Student: The target is a GntR-family DNA-binding transcriptional regulator from Paracoccus, perhaps only one domain of it. Target sequence: MAENAENLIVDGVIEAILERRLRAGTKLSEPELCEIYDCSRTDVRRALVILATRKTVELRRNRGAFVRVPSQPEARNVFQARRAIEKTLARNAAQHAKKIDLAALDKVVQAEIAARESGDRARAIRLSGEFHMVLAKIGQNDVLAEFLHELVMRSSLIIGLFSGSNHVLCQDDEHGEIAAAIQRGDGIRASDLLEAHLRHIEAQLIFDTMPEASDLRHILGR
The binder is a 63-residue minibinder, two helices joined by an acidic loop. Starting sequence: SDFDDEEFESLLDKLLQLVDAFLDYDEDNDDDDDDSEDKFLNAFDELSKKLQKKFYRRFFLRR

Folding the sequences together gives this model.
């Protein structure tokens, strides 16, 4: 029913980043976005504000909006925070998981496998993040889950920008192993597997700035 | 439902006013870039935290 230009721009920019079509530091020209999405400048600006609040875009005074360029230290700090928080949530989840929770975890794992098999990089990254948020919900600590939600959004951007496509699409079934440990009630094992998983993801990041063509219409698939 | 949508739009409108002033500012007439940018970033961060809390609640409450 309602096709909102604001939402189309937000989703399109995020997808282009996660597909590595839109590179870190790229300018998001308001006039070009208005033309691409056939919408008002107000719609574009609303989308850019939303993207900035999600730390996807950096606003520069009098120069406009740019895709953020997360630093290696920022990435290291984000993954360090994720490991600290998720170790606790995994142990809690192993203590509290019920059949419906295990089914929810398995559903996400299977959807992620399917996204990888179809070559859908953006969907695979989103579903990987969703696995951790479902696990966090089972962990019954809303304070930690709220912090984790921000960290998952930030790390998904970092993965999209700096992880090679082979590594994202070729990952082993690490989420399946974590879910199995939770099913067995083995909180220590679930925590150890999760920490190793997050270290593996971080180790695959490559921070470079290779120039690329910046045809925004082609990049956004419009 | 309606109250959550109204609060979200109100926060977004405040953010838009702040951002419009920041992005549309005439650079030829403003030499105090560091102080103005810091004021913008601080105000933006405060409003952004409130909006991010609404994103989190939508994810968990709608599930």
């Amino acid at each position: 029913m309602a096709e909102n230009a604001e939402n189309l721009i937000v989703d399109g920019v995020i997808e282009a980043i996660l597909e590595r079509r839109l590179r870190a530091g790229t300018k998001l020209s308001e006039p070009e976005l208005c033309e691409i999405y056939d919408c008002s400048r107000t719609d574009v600006r609303r989308a850019l504000v939303i993207l900035a609040t999600r730390k996807t875009v950096e606003l520069r005074r009098n120069r406009g909006a740019f895709v953020r360029v997360p630093s290696q230290p920022e990435a290291r700090n984000v993954f360090q925070a994720r490991r600290a928080i998720e170790k606790t949530l995994a142990r809690n989840a192993a203590q509290h998981a019920k059949k419906i929770d295990l089914a929810a975890l398995d559903k996400v794992v299977q959807a992620e496998i399917a996204a990888r098999e179809s070559g859908d990089r953006a969907r695979a990254i989103r579903l990987s993040g969703e696995f951790h948020m479902v696990l966090a919900k089972i962990g019954q600590n809303d304070v930690l889950a709220e912090f984790l939600h921000e960290l998952v959004m930030r790390s998904s951007l970092i993965i999209g920008l700096f992880s090679g496509s082979n590594h994202v699409l070729c990952q082993d079934d690490e989420h399946g192993e974590i879910a199995a440990a939770i099913q067995r009630g083995d909180g220590i094992r679930a925590s150890d597997l999760l920490e190793a998983h997050l270290r593996h993801i971080e180790a695959q990041l490559i921070f470079d700035t290779m120039p690329e063509a910046s045809d925004l219409r082609h990049i956004l698939g419009r | 439902s309606d109250f959550d949508d109204e609060e979200f739009e109100s926060l977004l409108d405040k953010l838009l006013q702040l951002v419009d002033a920041f992005l549309d500012y005439d650079e030829d007439n403003d030499d105090d870039d560091d102080d103005s940018e810091d004021k913008f970033l601080n105000a933006f961060d405060e409003l952004s935290k409130k909006l991010q809390k609404k994103f989190y609640r939508r994810f968990f409450l709608r599930r």
Where on the target does it sit?

Tutor: On a surface with three characters. One part is rich in arginine: the target's Arg41, Arg45, Arg46, Arg54 and Arg61. Beside it lies a greasy strip, Val49, Ile50 and Leu59, with Thr53 at its edge. Further along are Glu130, Met133, Asp142, Glu146, His149 and Glu150. Binder helix 1 places acids near the arginines and greasy residues on the strip; helix 2 runs from Thr53 towards Met133. Every structure and binding effect we discuss is a computer prediction; none has been measured in a laboratory.

Student: The first trial is L41R, on helix 2. What is the expected binding outcome relative to the starting design?

Tutor: Likely improved, so L41R is carried forward. Leu41 has no steady contact with the target. In the model, Arg41's side chain hydrogen-bonds to the backbone of the target's Leu59. A plausible reason is that a polar side chain can use that backbone where leucine cannot.

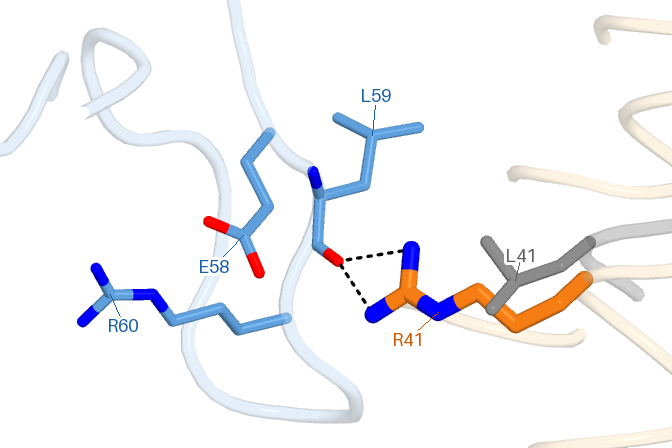
Close-up of L41R, old side chain gray and new one orange, with the target's Glu58, Leu59 and Arg60 in blue. The close-ups each come from a single predicted structure, whose polar contacts are dashed; the discussion ignores those that don't recur across predictions.

Student: Next is F22I/R63Q: one substitution near the end of helix 1, the other at the binder's last residue. Is this a worse binder than the current lead?

Tutor: Yes, it is predicted to bind worse, and the lead stays. Phe22 lies against the target's Leu59, Arg60 and Arg61; Ile22 keeps only a backbone hydrogen bond to Asn62. Residue 63 has little to do with the target either way. The smaller, non-aromatic side chain probably covers less surface, but the two substitutions came together, so the blame isn't settled.

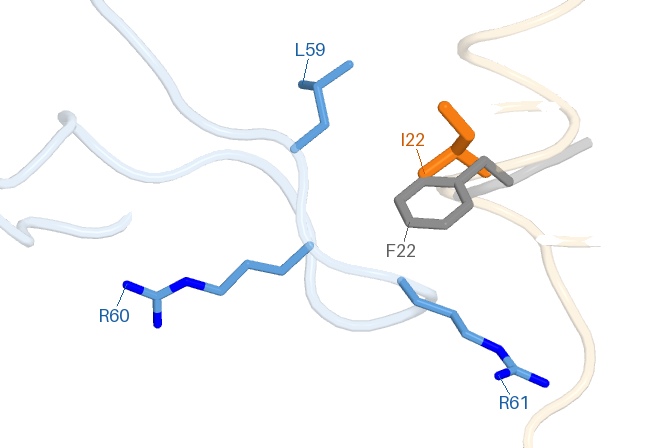
Close-up of F22I, with the target's Leu59, Arg60 and Arg61.

Student: What does L15P/L23Y, both on helix 1, do to the interaction with the target?

Tutor: It is predicted to loosen it severely, and the lead is unchanged. Leu15 rests on the target's Val49, and Leu23 on Arg45, Leu59 and Gly64. The variant's pose is too uncertain for its new contacts to be read. Proline disrupts helices, which may be the cause, though the pair can't tell us what L23Y does alone.

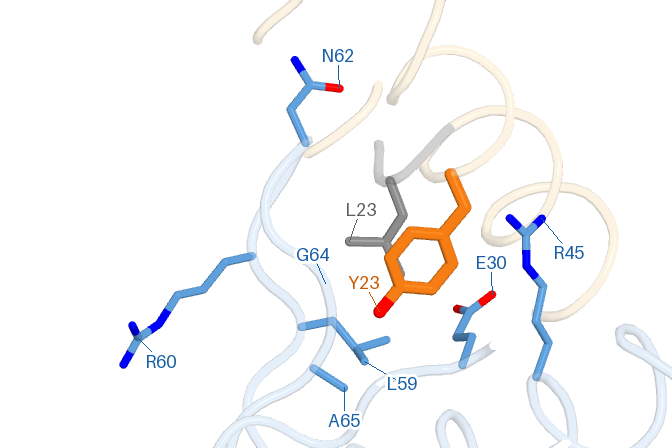
Close-up of L23Y, with the target's Glu30, Arg45, Leu59, Arg60, Asn62, Gly64 and Ala65.

Student: With L61K, near the end of helix 2, is binding better or worse?

Tutor: Worse, by prediction, so Leu61 stays. Neither Leu61 nor Lys61 has a steady target contact. The neighbouring binder Arg62 gains a salt bridge with the target's Glu15 but also crowds the like-charged Arg126. The contacts don't clearly explain the loss.

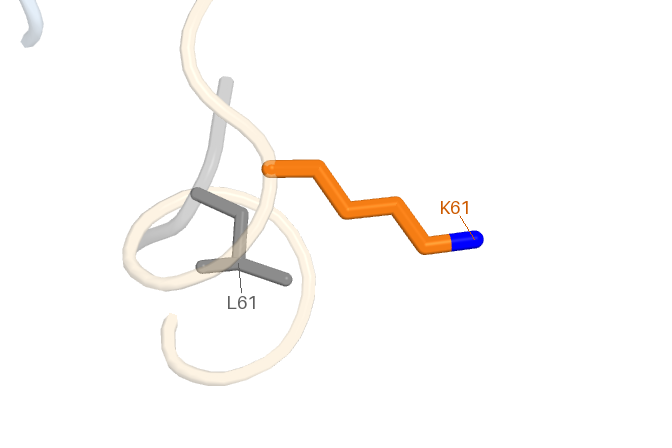
Close-up of L61K, the old binder laid onto the new pose; no target residue is close enough to be drawn.

Student: Does the binder bind the target better with F59Y/F60K, two neighbours on helix 2?

Tutor: Yes, far better in the predictions, and both substitutions join the lead. Phe59 has no steady contact in the current lead, and Phe60 touches the target's Met153. Tyr59 hydrogen-bonds to Glu130 and lies against Met133 and His149, while Lys60 forms a salt bridge with Asp142. The binder's Tyr56 also gains a hydrogen bond to Asp142. Polar and positive groups plausibly suit these acids better than two phenylalanines, but the gain belongs to the pair.

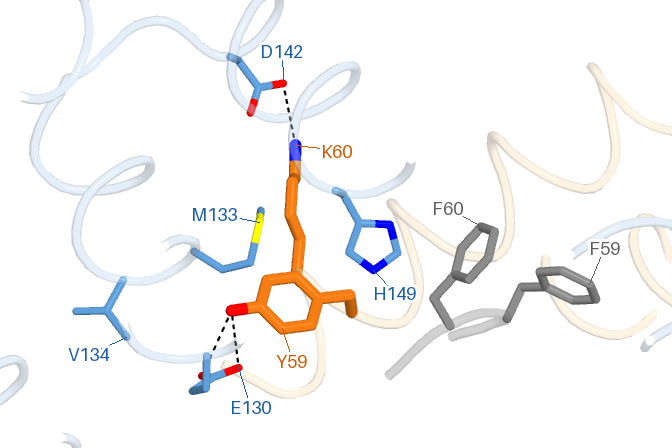
Close-up of F59Y and F60K, the old binder laid onto the new pose, with the target's Glu130, Met133, Val134, Asp142 and His149.

Student: How is binding affected by E9Q/L51R, one substitution on each helix?

Tutor: Very negatively, the model expects, and neither is kept. Glu9 makes a salt bridge with the target's Arg46, and Leu51 rests on Thr53. The new pose is not reliable enough to show what replaces them. Glutamine has no charge to offer Arg46, which may contribute, but the two effects can't be separated.

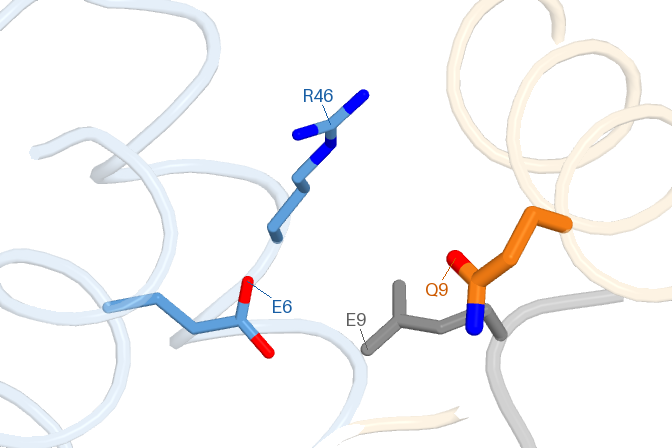
Close-up of E9Q, with the target's Glu6 and Arg46.

Student: What is the expected outcome of Q52R/F55E, both on helix 2, relative to the current lead?

Tutor: Likely improved, and both are carried forward. Gln52 hydrogen-bonds to the backbone of the target's Thr53. Arg52 keeps that bond and adds a salt bridge with Glu150, despite sitting near the like-charged Lys55. Phe55 lies against Ile50 and Arg54; Glu55 trades that for a salt bridge with Arg54. Matching opposite charges is the likely benefit, shared between the two.

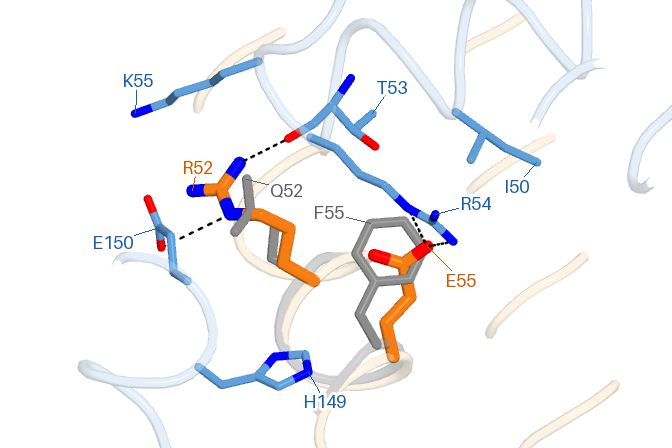
Close-up of Q52R and F55E, with the target's Ile50, Thr53, Arg54, Lys55, His149 and Glu150.

Student: Phe22 comes up again in E7L/F22I, both on helix 1. Is the result a worse binder than the lead?

Tutor: Yes, it is predicted to bind far worse, and the lead stands. Glu7 has no steady target contact, while Phe22 covers Leu59, Arg60 and Arg61. No trustworthy pose emerges for the variant, so its contacts say nothing. Loss of the large aromatic ring may matter, but E7L could share the blame.

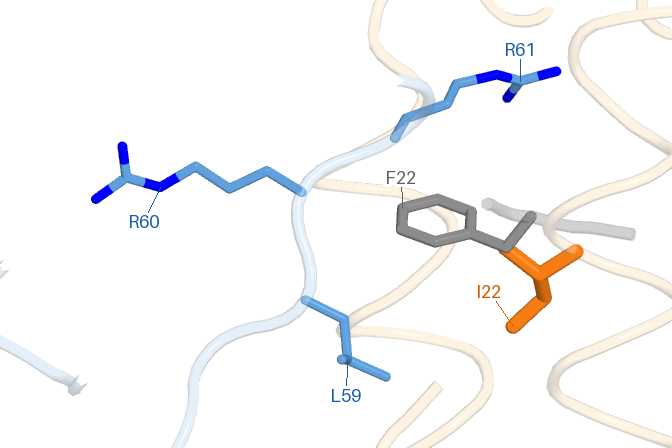
Close-up of F22I, the variant laid onto the earlier design's pose, with the target's Leu59, Arg60 and Arg61.

Student: What does S48A, on helix 2, do to the interaction?

Tutor: Nothing notable; the predicted interaction holds, and the lead keeps Ser48. Both serine and alanine rest against the target's Thr53. The serine hydroxyl makes no hydrogen bond to the target in the current lead, so little seems to be lost with it.

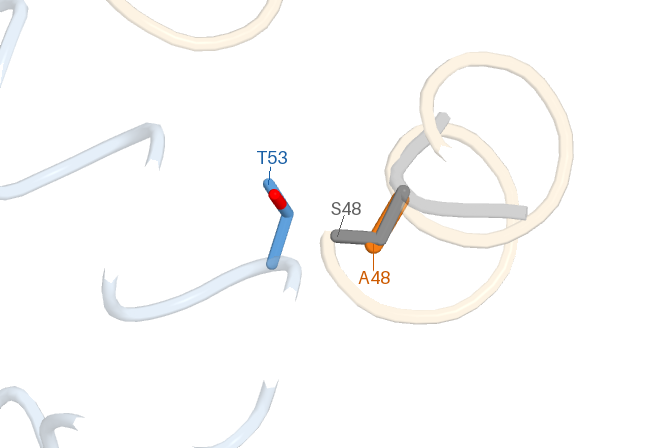
Close-up of S48A, with the target's Thr53.

Student: Is binding better or worse with L51F, also on helix 2?

Tutor: Neither; the prediction is about the same, and Leu51 stays. Leucine touches the target's Thr53; phenylalanine touches Thr53 and Ile50, and the binder's Arg52 also leans on Thr53. Both side chains are greasy, and the added contact brings no predicted gain.

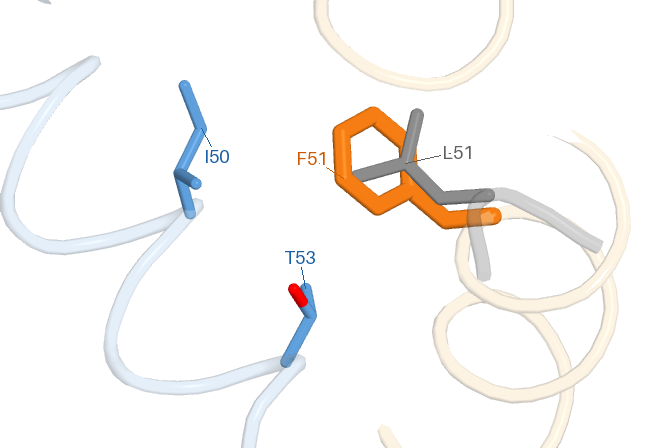
Close-up of L51F, with the target's Ile50 and Thr53.

Student: Does the binder bind better with F22I/D33A, where residue 33 is in the acidic loop?

Tutor: No, worse according to the model, so the lead is unchanged. Phe22's cover over Leu59, Arg60 and Arg61 shrinks to a slight touch on Arg61 and Asn62 from Ile22. Asp33 has no steady contact in the lead, whereas Ala33's backbone hydrogen-bonds to Arg61. Meanwhile the binder's Ser36 loses its hydrogen bond to Arg61. Reduced cover at position 22 is a reasonable suspect, not an isolated cause.

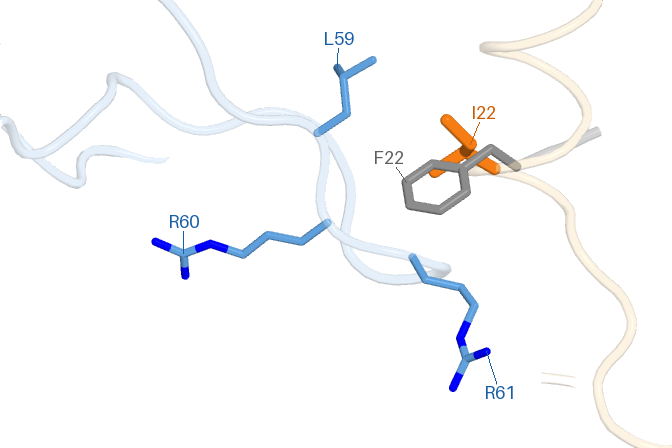
Close-up of F22I, with the target's Leu59, Arg60 and Arg61.

Student: How is binding affected by F8W/N42A, one substitution on each helix?

Tutor: It isn't, really, as far as the model can tell; the lead stays. Neither position has a steady target contact before or after. That fits the small effect, though it can't exclude two changes cancelling out.

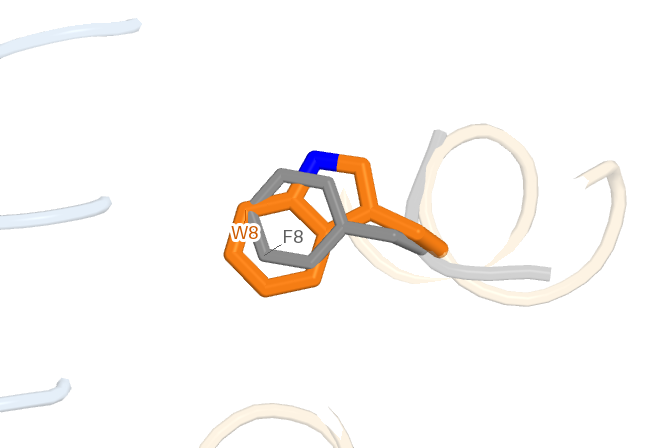
Close-up of F8W; no target residue is close enough to be drawn.

Student: L51F returns with R63Q at the binder's last residue. What is the expected outcome relative to the lead?

Tutor: Likely comparable, and neither is adopted. Phe51 again reaches Ile50 as well as Thr53. Arg63 only grazes the target's Glu130, Val134 and Lys137, and Gln63 only Lys137. The binder's Arg52 loses its hydrogen bond to Thr53's backbone but gains contact with Thr53 and Met153. Such weak contacts at position 63 probably leave little to lose.

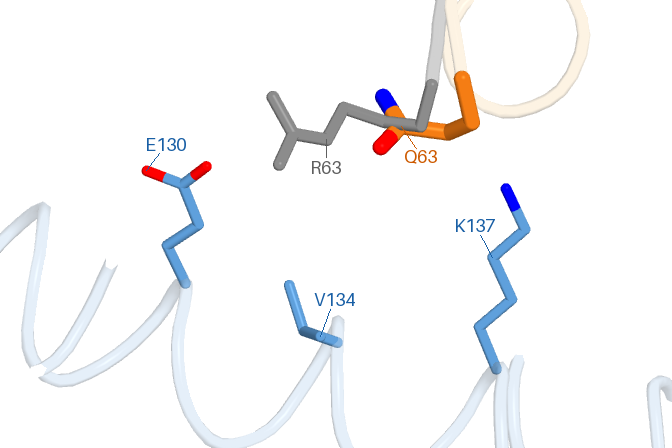
Close-up of R63Q, with the target's Glu130, Val134 and Lys137.

Student: Is Y25A/E37M, with residue 25 in the loop and 37 on helix 2, a worse binder than the lead?

Tutor: No, it is predicted to bind about the same, and the lead remains. Tyr25 rests on the target's Asn62; Ala25 instead hydrogen-bonds to it through its backbone. Glu37 only grazes Arg61, while Met37 lies against it. Hydrogen bonds from the binder's Ser36 and Arg41 disappear. Gains and losses may offset each other, but the contacts don't prove it.

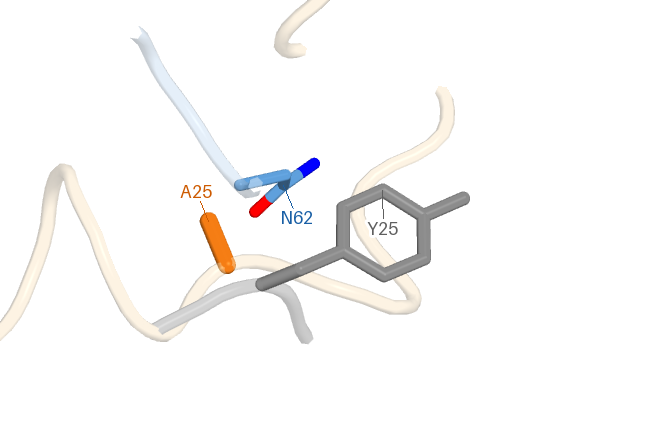
Close-up of Y25A, with the target's Asn62.

Student: What does F22D/L23Q, at the end of helix 1, do to the interaction?

Tutor: It is predicted to loosen it greatly, so the lead stays. Asp22 forms a salt bridge with the target's Arg61 but gives up Leu59 and Arg60. Gln23 hydrogen-bonds to Arg45 but gives up Leu59 and Gly64. The binder's Val19 also loses Val49 and Leu59. Polar side chains probably make poor substitutes against this greasy strip, even with arginines nearby.

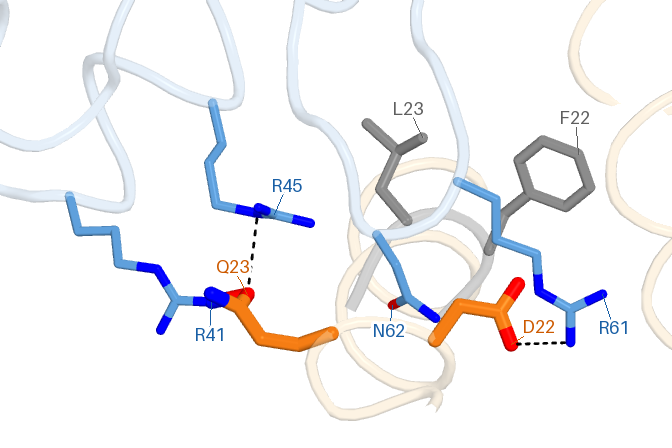
Close-up of F22D and L23Q, the old binder laid onto the new pose, with the target's Arg41, Arg45, Arg61 and Asn62.

Student: So which design finishes as the overall best?

Tutor: The one carrying L41R, F59Y/F60K and Q52R/F55E, predicted to bind far better than the start. Final sequence: SDFDDEEFESLLDKLLQLVDAFLDYDEDNDDDDDDSEDKFRNAFDELSKKLRKKEYRRYKLRR

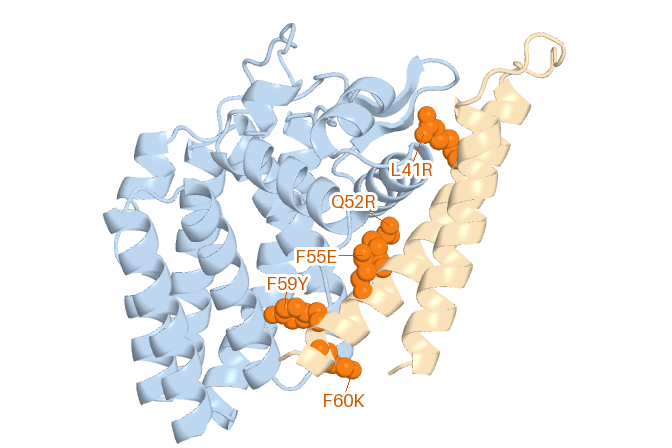
The whole final complex, target pale blue and binder pale orange, with the side chains that differ from the start as orange spheres.

Student: What does this target want from a binder?

Tutor: On helix 1, the predictions favor acids facing the arginines: Glu9 and Asp13 towards Arg46, Asp20 towards Arg45. They also favor greasy residues at 12, 15, 19, 22 and 23 along Val49, Ile50 and Leu59. Keep position 22 large and aromatic: every variant with isoleucine or aspartate there is predicted worse, though always alongside another substitution.

On helix 2, charge should match the neighbour. Arg52 suits Glu150, Glu55 suits Arg54, and Lys60 suits Asp142, while Tyr59 combines a ring with a hydrogen bond to Glu130. These gains came in pairs, so individual shares are unknown. Arg41 is favored on its own, yet its hydrogen bond vanishes in Y25A/E37M without a predicted penalty, so that contact may not be the whole story. Position 51 accepts leucine or phenylalanine, and 48 serine or alanine.

Avoid proline within helix 1, polar replacements at 22 and 23, and, more tentatively, removing Glu9's charge or placing arginine at 51. Nor is distance from the target a guarantee of safety: L61K is predicted to hurt without touching it.